User: The target is a Zn-dependent hydrolase of the beta-lactamase fold-like protein, from the Parcubacteria group.

Target sequence: MIITWHGEGCFKCQSGEISILSDPSTLRFKPNIVLRTLVKVPPEEEGGEILVVNTPGEYDAFGVNIKGFQLKKESTESFIKTIYLVDFEGVRFCFLGHISEMLEATEMEGLEAIDVLFVPGGGKPFVSQGEAVKLINQLAPKIVIPSFFKDTREFMKEFGKQAEPLDKFTFKKKDLSEKGTELVILKI

Starting minibinder: MRLVFFEEVGGFRFIARQESPRTFVLIIEVRGEKNTIRFRARDLEDALRTFEQIIRVFMRREER

Predicted structure:
Amino acid sequence: MIITWHGEGCFKCQSGEISILSDPSTLRFKPNIVLRTLVKVPPEEEGGEILVVNTPGEYDAFGVNIKGFQLKKESTESFIKTIYLVDFEGVRFCFLGHISEMLEATEMEGLEAIDVLFVPGGGKPFVSQGEAVKLINQLAPKIVIPSFFKDTREFMKEFGKQAEPLDKFTFKKKDLSEKGTELVILKI
Amino acid sequence: MRLVFFEEVGGFRFIARQESPRTFVLIIEVRGEKNTIRFRARDLEDALRTFEQIIRVFMRREER
């Protein structure tokens, strides 16, 4: 599994011929699947040959299982915020996307056994660094990767862990630690 | 749950159902494999556009 960051909330997760791209500003990467965690209502038509997941539900495609959960308190008549739980090549990803408030108990339901968590790490307008750390502790992922940041120093201080930025994160499911959460910071 | 449409084309079987007023299911069968997509939409008209988009994606992938 290879993970790269392309800025903001845009991560590419690739294994073999299949790639998943979150919240992209452009579709030139031609991924198989796009996840959109914030969409206006009605969603714009896009993708062509790309499966664009932009509404809550469960999508089973290309050996990938995707569950989208609407953040009801953070959604309006004009915009839907969705978080995604993705099972891909035996790895469970959770994309918190554009979250700006703590999750409620009902929203936490079913978010178990997360291998890789993508969480906003830059503070406002998203969850604060303190809120992000609470979410990490509650979800207990094996790997956490911050998004939506210019600088990670405050995030690292709040989380109590250090990491040097990487151009990419390459791993196998079997090599992920069973103890605690590892911090991975990506750079473009 | 009510049937919206059933289509056999290009070696695919597509089964679209409405589970509730805003919940829709598309079952896609091809070469013994089954994929299921369950999603929310405001109404059937919006759901039909989504069904069409997903069907197009699956059929284009099989042409390669």

All structures and binding effects here are predictions, and none of these binders has been made or tested.

The first round substitutes N35→E and V57→N in the binder. N35, on strand 4, rests against target D60, while V57, on the helix, meets target E49, I50, L51 and F62. What happens?

Reply: Predicted binding is greatly reduced, and no reliable placement emerges. E35 may repel target D60, and polar N57 probably suits the largely hydrophobic patch poorly. The starting design remains the incumbent.

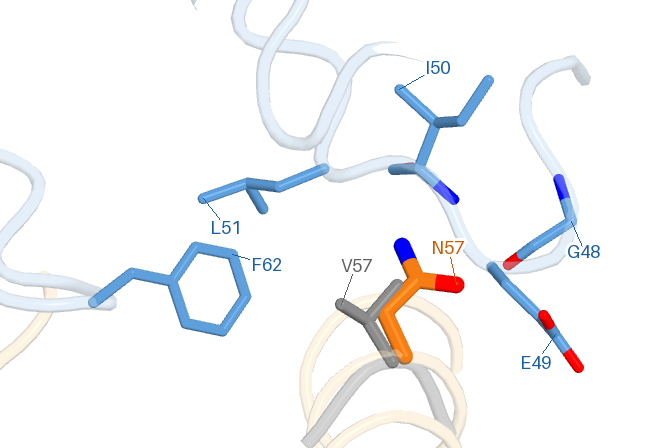
V57→N is overlaid near target E49, I50, L51 and F62, with the old side chain gray, the new one orange and target residues blue. Here and below, any dashes link polar atoms that lie close in one sampled model; the discussion ignores those that don't recur across predictions.

User: What about R40→M and R61→H? R40 touches target P56 and shares a backbone hydrogen bond with it, and R61 lies against target F62.

Reply: The pair is predicted to stabilize the complex greatly and becomes the incumbent. M40 still touches target P56 but has a backbone hydrogen bond to target T55, and H61 stays against target F62. Less charged side chains may suit these nonpolar rings, though neither substitution can be credited alone.

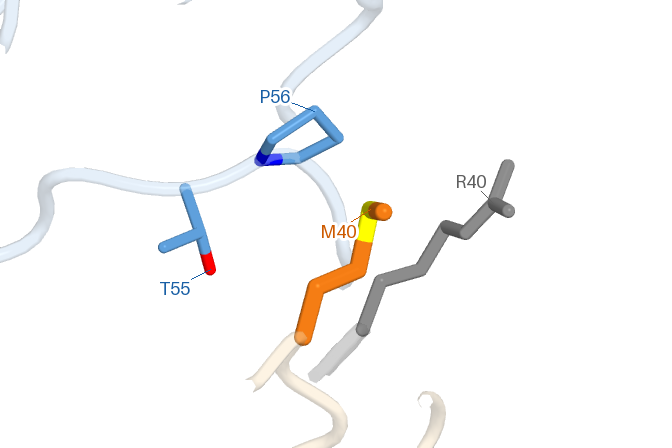
R40→M is shown beside target T55 and P56.

User: Next come R38→S, F39→L and V57→T. R38 pairs its backbone with target E58, F39 leans on target Y59, and V57 covers the patch around target L51.

Reply: Predicted binding is sharply reduced. The binder docks differently, with S38 against target L38, L39 grazing that same residue and T57 skimming target T26. Weakening the strand and helix contacts together may cost it the original site.

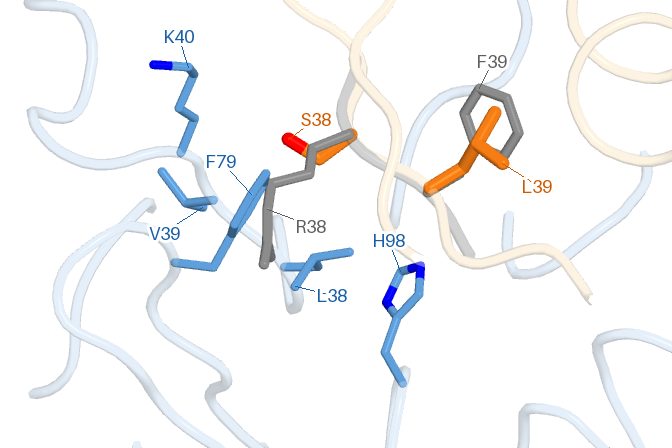
R38→S and F39→L appear in an overlay with target L38, V39, K40, F79 and H98.

User: How do Q53→T and F58→N fare? Q53 touches and hydrogen-bonds to target E45, and F58 sits against target A61.

Reply: They are predicted to destabilize the complex severely. The binder shifts, so that T53 brushes target E8, while N58 touches target T26 and hydrogen-bonds to the backbone of target S25. Losing the hydrophobic ring at 58 is a plausible cause.

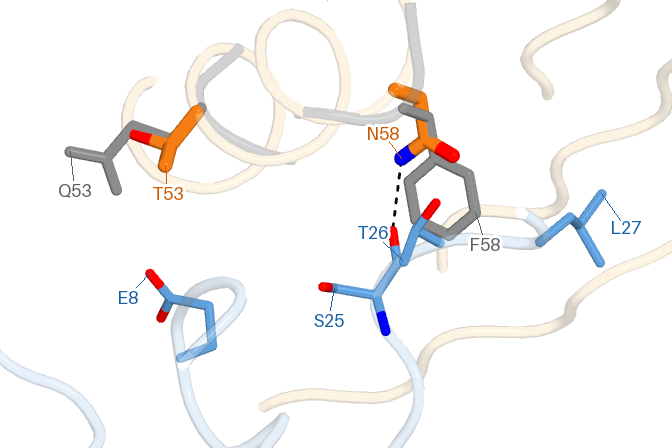
F58→N and Q53→T are overlaid near target E8, S25, T26 and L27.

User: And M40→F with H61→V? M40 currently meets target T55 and P56, and H61 meets target F62.

Reply: Predicted binding is heavily reduced, with no dependable pose. A rigid ring at 40 may fit less well than flexible methionine, and valine may be too short to reach target F62.

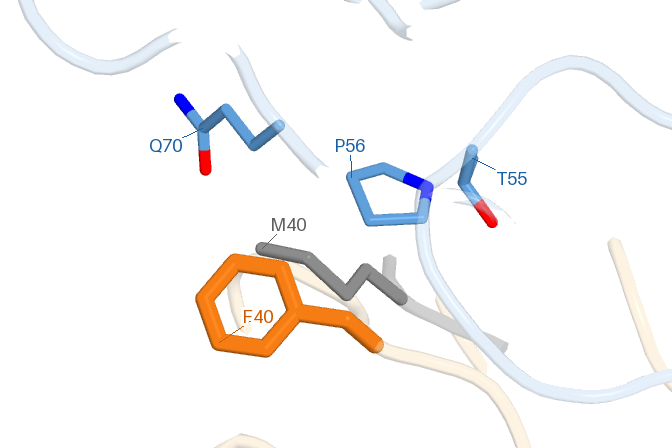
M40→F is drawn with target T55, P56 and Q70.

User: Suppose the round is F39→V, I54→V and V57→M. F39 contacts target Y59, I54 grazes target L51, and V57 sits in the patch around that leucine.

Reply: This is predicted to destabilize the complex greatly, leaving the binder's position uncertain. All three residues stay hydrophobic, so shape is the likelier problem: the valines may leave gaps while methionine crowds its patch.

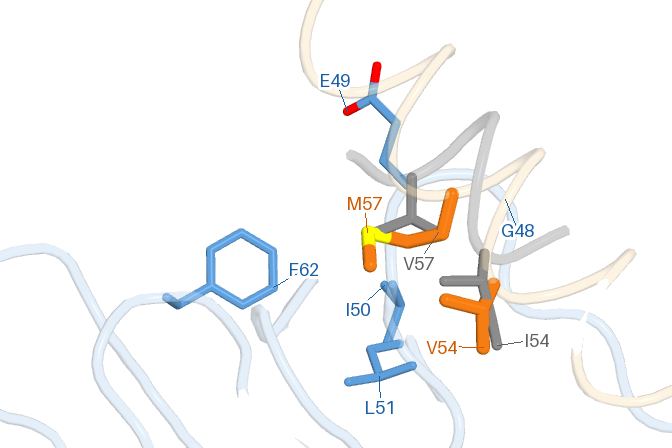
V57→M and I54→V are shown near target E49, I50, L51 and F62.

User: What follows from N35→H, Q53→L and R56→Y? N35 touches target D60, Q53 hydrogen-bonds to target E45, and R56 just reaches target G48.

Reply: Predicted binding is much reduced, and the binder finds no convincing placement. Tyrosine may be awkward beside the acidic target loop around G48, but this round cannot separate the three substitutions.

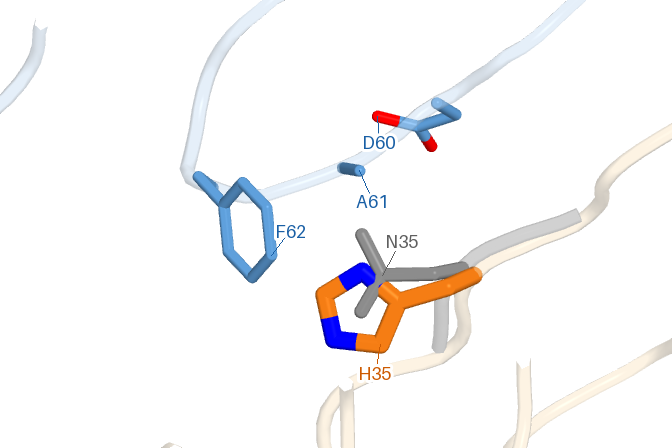
N35→H is overlaid beside target D60, A61 and F62.

User: Now N35→H and Q53→L come with R60→K. The first two positions face target D60 and E45 as before, and R60 forms a salt bridge with target E49.

Reply: Predicted binding is improved, making this the incumbent. H35, L53 and K60 keep touching the same target residues, though the hydrogen bond at 53 and the salt bridge at 60 disappear. Elsewhere, R38 gains a salt bridge with target E58 and M40 settles against target T55, which may explain the gain. Since H35 and L53 appear in both rounds, Y56 looks responsible for the previous loss, unless K60 is compensating here.

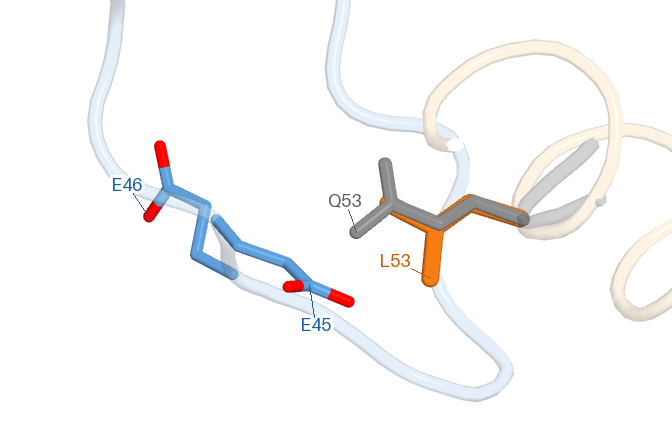
Q53→L is shown with target E45 and E46.

User: What do I37→L, I55→R and R56→A do? I37 rests on target Y59, I55 has no lasting target contact, and R56 brushes target G48.

Reply: They are predicted to destabilize the complex strongly, and no trustworthy pose remains. Leucine favors strands less than isoleucine does, and arginine at 55 could disturb the binder's own core.

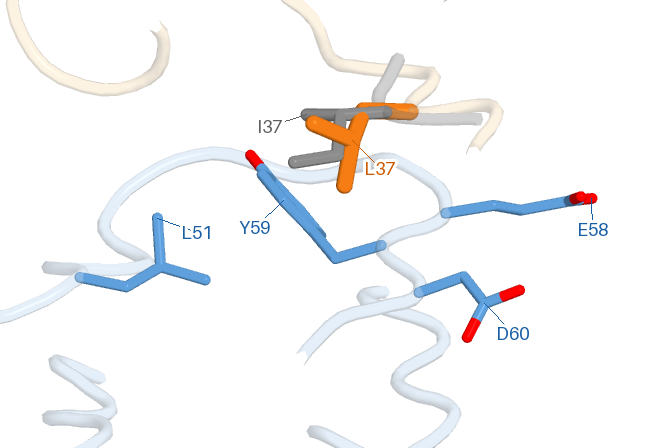
I37→L is drawn among target L51, E58, Y59 and D60.

User: And if I37→L and R56→A come with A16→G? I37 and R56 still face target Y59 and G48, while A16, on strand 2, makes no consistent target contact.

Reply: Again predicted binding is greatly reduced, without a clear placement. Suspicion falls on the shared substitutions, which reshape the contact with target Y59 and remove a positive charge near an acidic loop. Glycine could also loosen the binder's sheet.

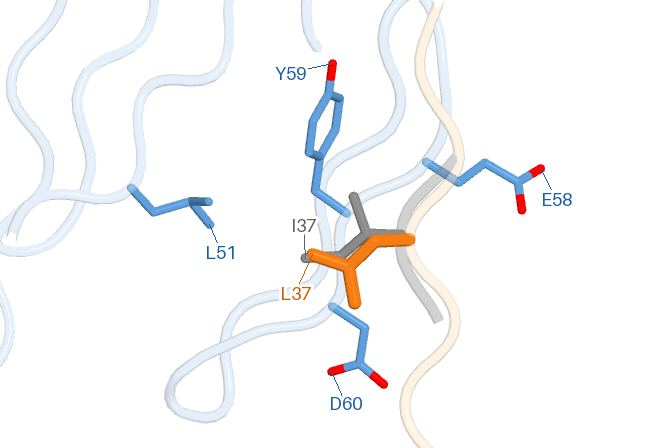
I37→L is overlaid near target L51, E58, Y59 and D60.

User: Consider F39→L, M40→E and R64→I. F39 lies against target Y59, M40 against target T55 and P56, and the terminal R64 grazes target N32.

Reply: The set is predicted to destabilize the complex by a wide margin. L39 still touches target Y59, and R49 gains contact with target E45, but I64 has no stable partner. E40 has only a backbone hydrogen bond with target P56, so lost nonpolar contact and extra negative charge near an acidic surface may be to blame.

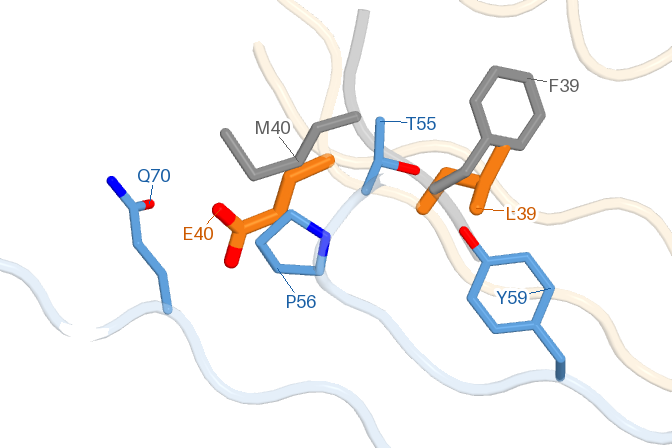
M40→E and F39→L are shown with target T55, P56, Y59 and Q70.

User: How about R38→H with M40→F? R38 holds target E58 through both backbone pairing and a salt bridge, and M40 touches target T55 and P56.

Reply: Predicted binding is sharply reduced. H38 keeps the backbone pairing but loses the salt bridge. F40 touches target T55 but gives up the hydrogen bond to it and the contact with target P56. Either loss could matter, and F40 has now appeared in two weaker variants.

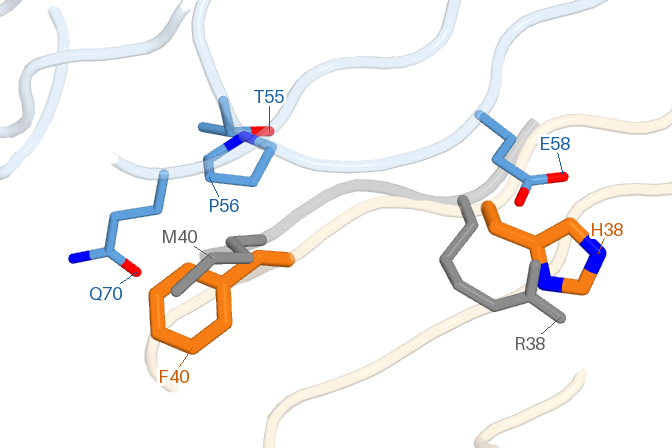
R38→H and M40→F appear beside target T55, P56, E58 and Q70.

User: Take R49→T, L53→D and V57→M. R49 brushes target E45, L53 rests against it, and V57 meets target E49, I50, L51 and F62.

Reply: These are predicted to destabilize the complex greatly. The binder relocates: T49 skims target S78, D53 hydrogen-bonds to that serine and touches target F79, and M57 meets target E74, S75 and F79. Repulsion between D53 and target E45 may disfavor the original site, as may extra bulk at 57.

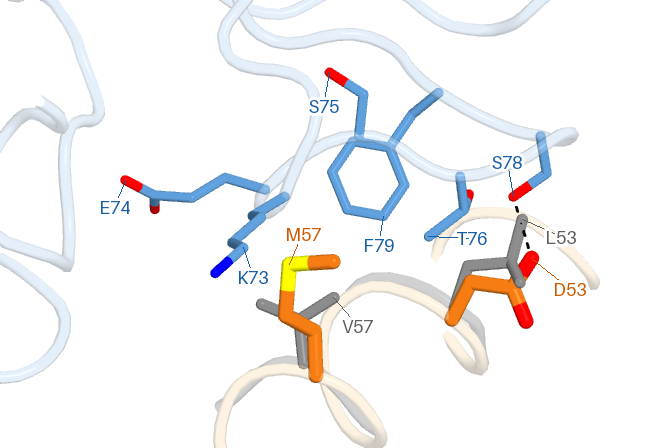
V57→M and L53→D are overlaid near target E74, S75, S78 and F79.

User: What comes of H35→Y, T36→V and V57→H? H35 touches target D60, T36 pairs with its backbone, and V57 occupies the patch around target L51.

Reply: Predicted binding is far reduced, and the docking is unresolved. Valine could in principle keep the backbone pairing, so the larger rings at 35 and 57 seem likelier causes.

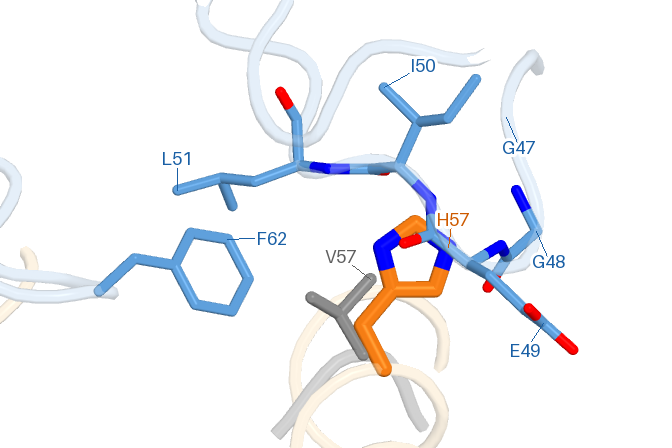
V57→H is overlaid on the patch containing target E49, I50, L51 and F62.

User: And R49→Q with F58→Y? R49 lightly contacts target E45, and F58 lies on target A61.

Reply: The pair is predicted to destabilize the complex severely, with no credible placement. Glutamine removes a positive charge near target E45, while tyrosine may push a hydroxyl into a snug nonpolar space.

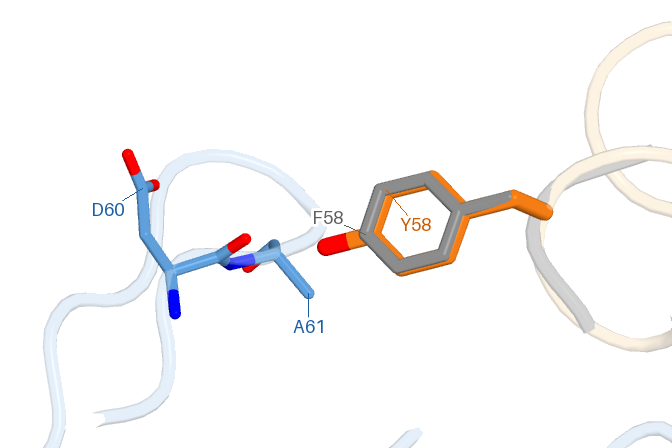
F58→Y is overlaid beside target D60 and A61.

User: What about R42→L, D46→Q and V57→A? R42, in a loop, touches target P42, D46 grazes that proline, and V57 meets target E49, I50, L51 and F62.

Reply: Predicted binding is improved, and this becomes the incumbent. L42 touches target V41 and P42, Q46 rests against target P42, and A57 contacts only target L51. R49, R56 and F58 gain firmer contact with target E45, G48 and F62 respectively, while M40 no longer rests on target T55. Leucine plausibly suits its nonpolar neighbors, glutamine removes a negative charge, and alanine may let the helix sit closer, but their shares are unknown.

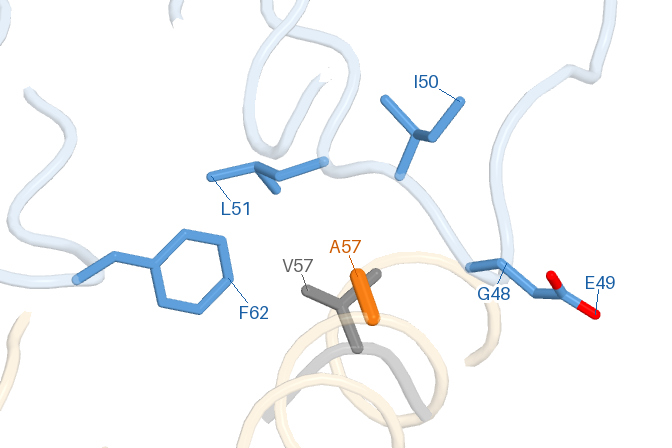
V57→A is shown with target G48, E49, I50, L51 and F62.

User: How do M40→V, R49→L and A57→D fare? M40 touches target P56 and hydrogen-bonds to target T55, R49 has a salt bridge with target E45, and A57 touches target L51.

Reply: Predicted binding is greatly reduced, and no reliable pose is found. Leucine cannot keep the salt bridge, aspartate would put a charge against target L51, and valine has less reach than methionine. Any of these could contribute.

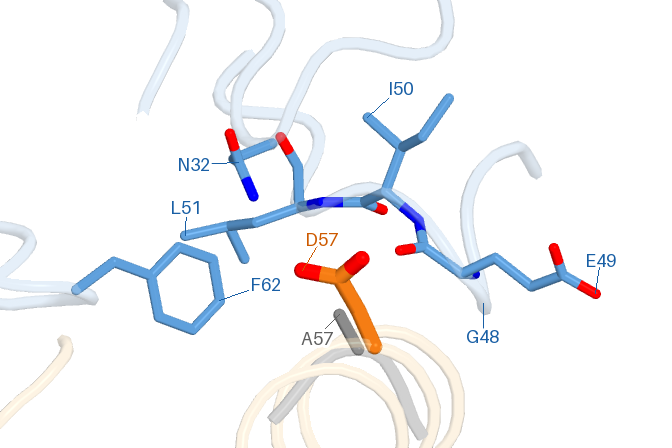
A57→D is overlaid near target E49, I50, L51 and F62.

User: Which design is best overall, and what does this target want?

Reply: The best carries N35→H, R40→M, R42→L, D46→Q, Q53→L, V57→A, R60→K and R61→H. Its predicted binding is greatly improved over the start, and its interface is modelled with confidence.

Its sequence: MRLVFFEEVGGFRFIARQESPRTFVLIIEVRGEKHTIRFMALDLEQALRTFELIIRAFMKHEER

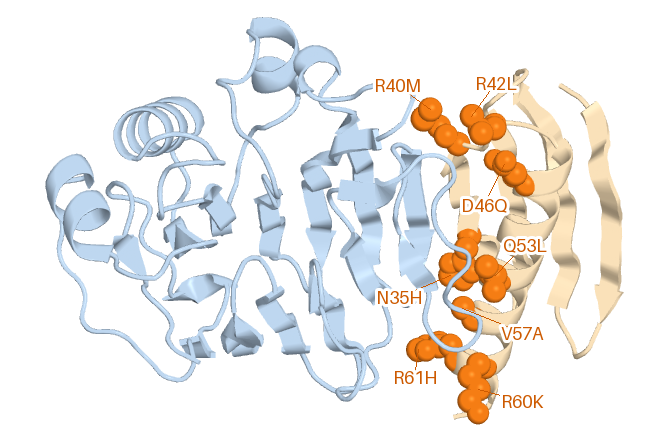
The whole final complex is shown with the target pale blue, the binder pale orange and side chains that differ from the start as orange spheres.

The predictions favor a binder strand paired with the target's, through backbone hydrogen bonds from T36 to target D60 and from R38 to target E58. Arginine at 38 adds a salt bridge, and histidine at 35 fits beside target D60. Around target Y59, they favor branched I37 and aromatic F39. Flexible, nonpolar M40 suits target P56, and L42 and neutral Q46 suit target P42.

On the helix, they favor a small nonpolar residue at 57 and I54 against target L51, with hydrophobic F58 over target A61 and F62, and H61 beside F62. The target's acidic loop is met by positively charged R49, R56 and K60, with L53 accepted beside target E45.

Because substitutions always come in groups, the warnings are inferences. The predictions disfavor acidic residues at binder positions 35, 40, 53 and 57, larger or polar side chains at 57, and polar groups at 58. They also argue against reshaping I37, shrinking F39, placing a ring at 40, and giving up the arginines at 38, 49 and 56.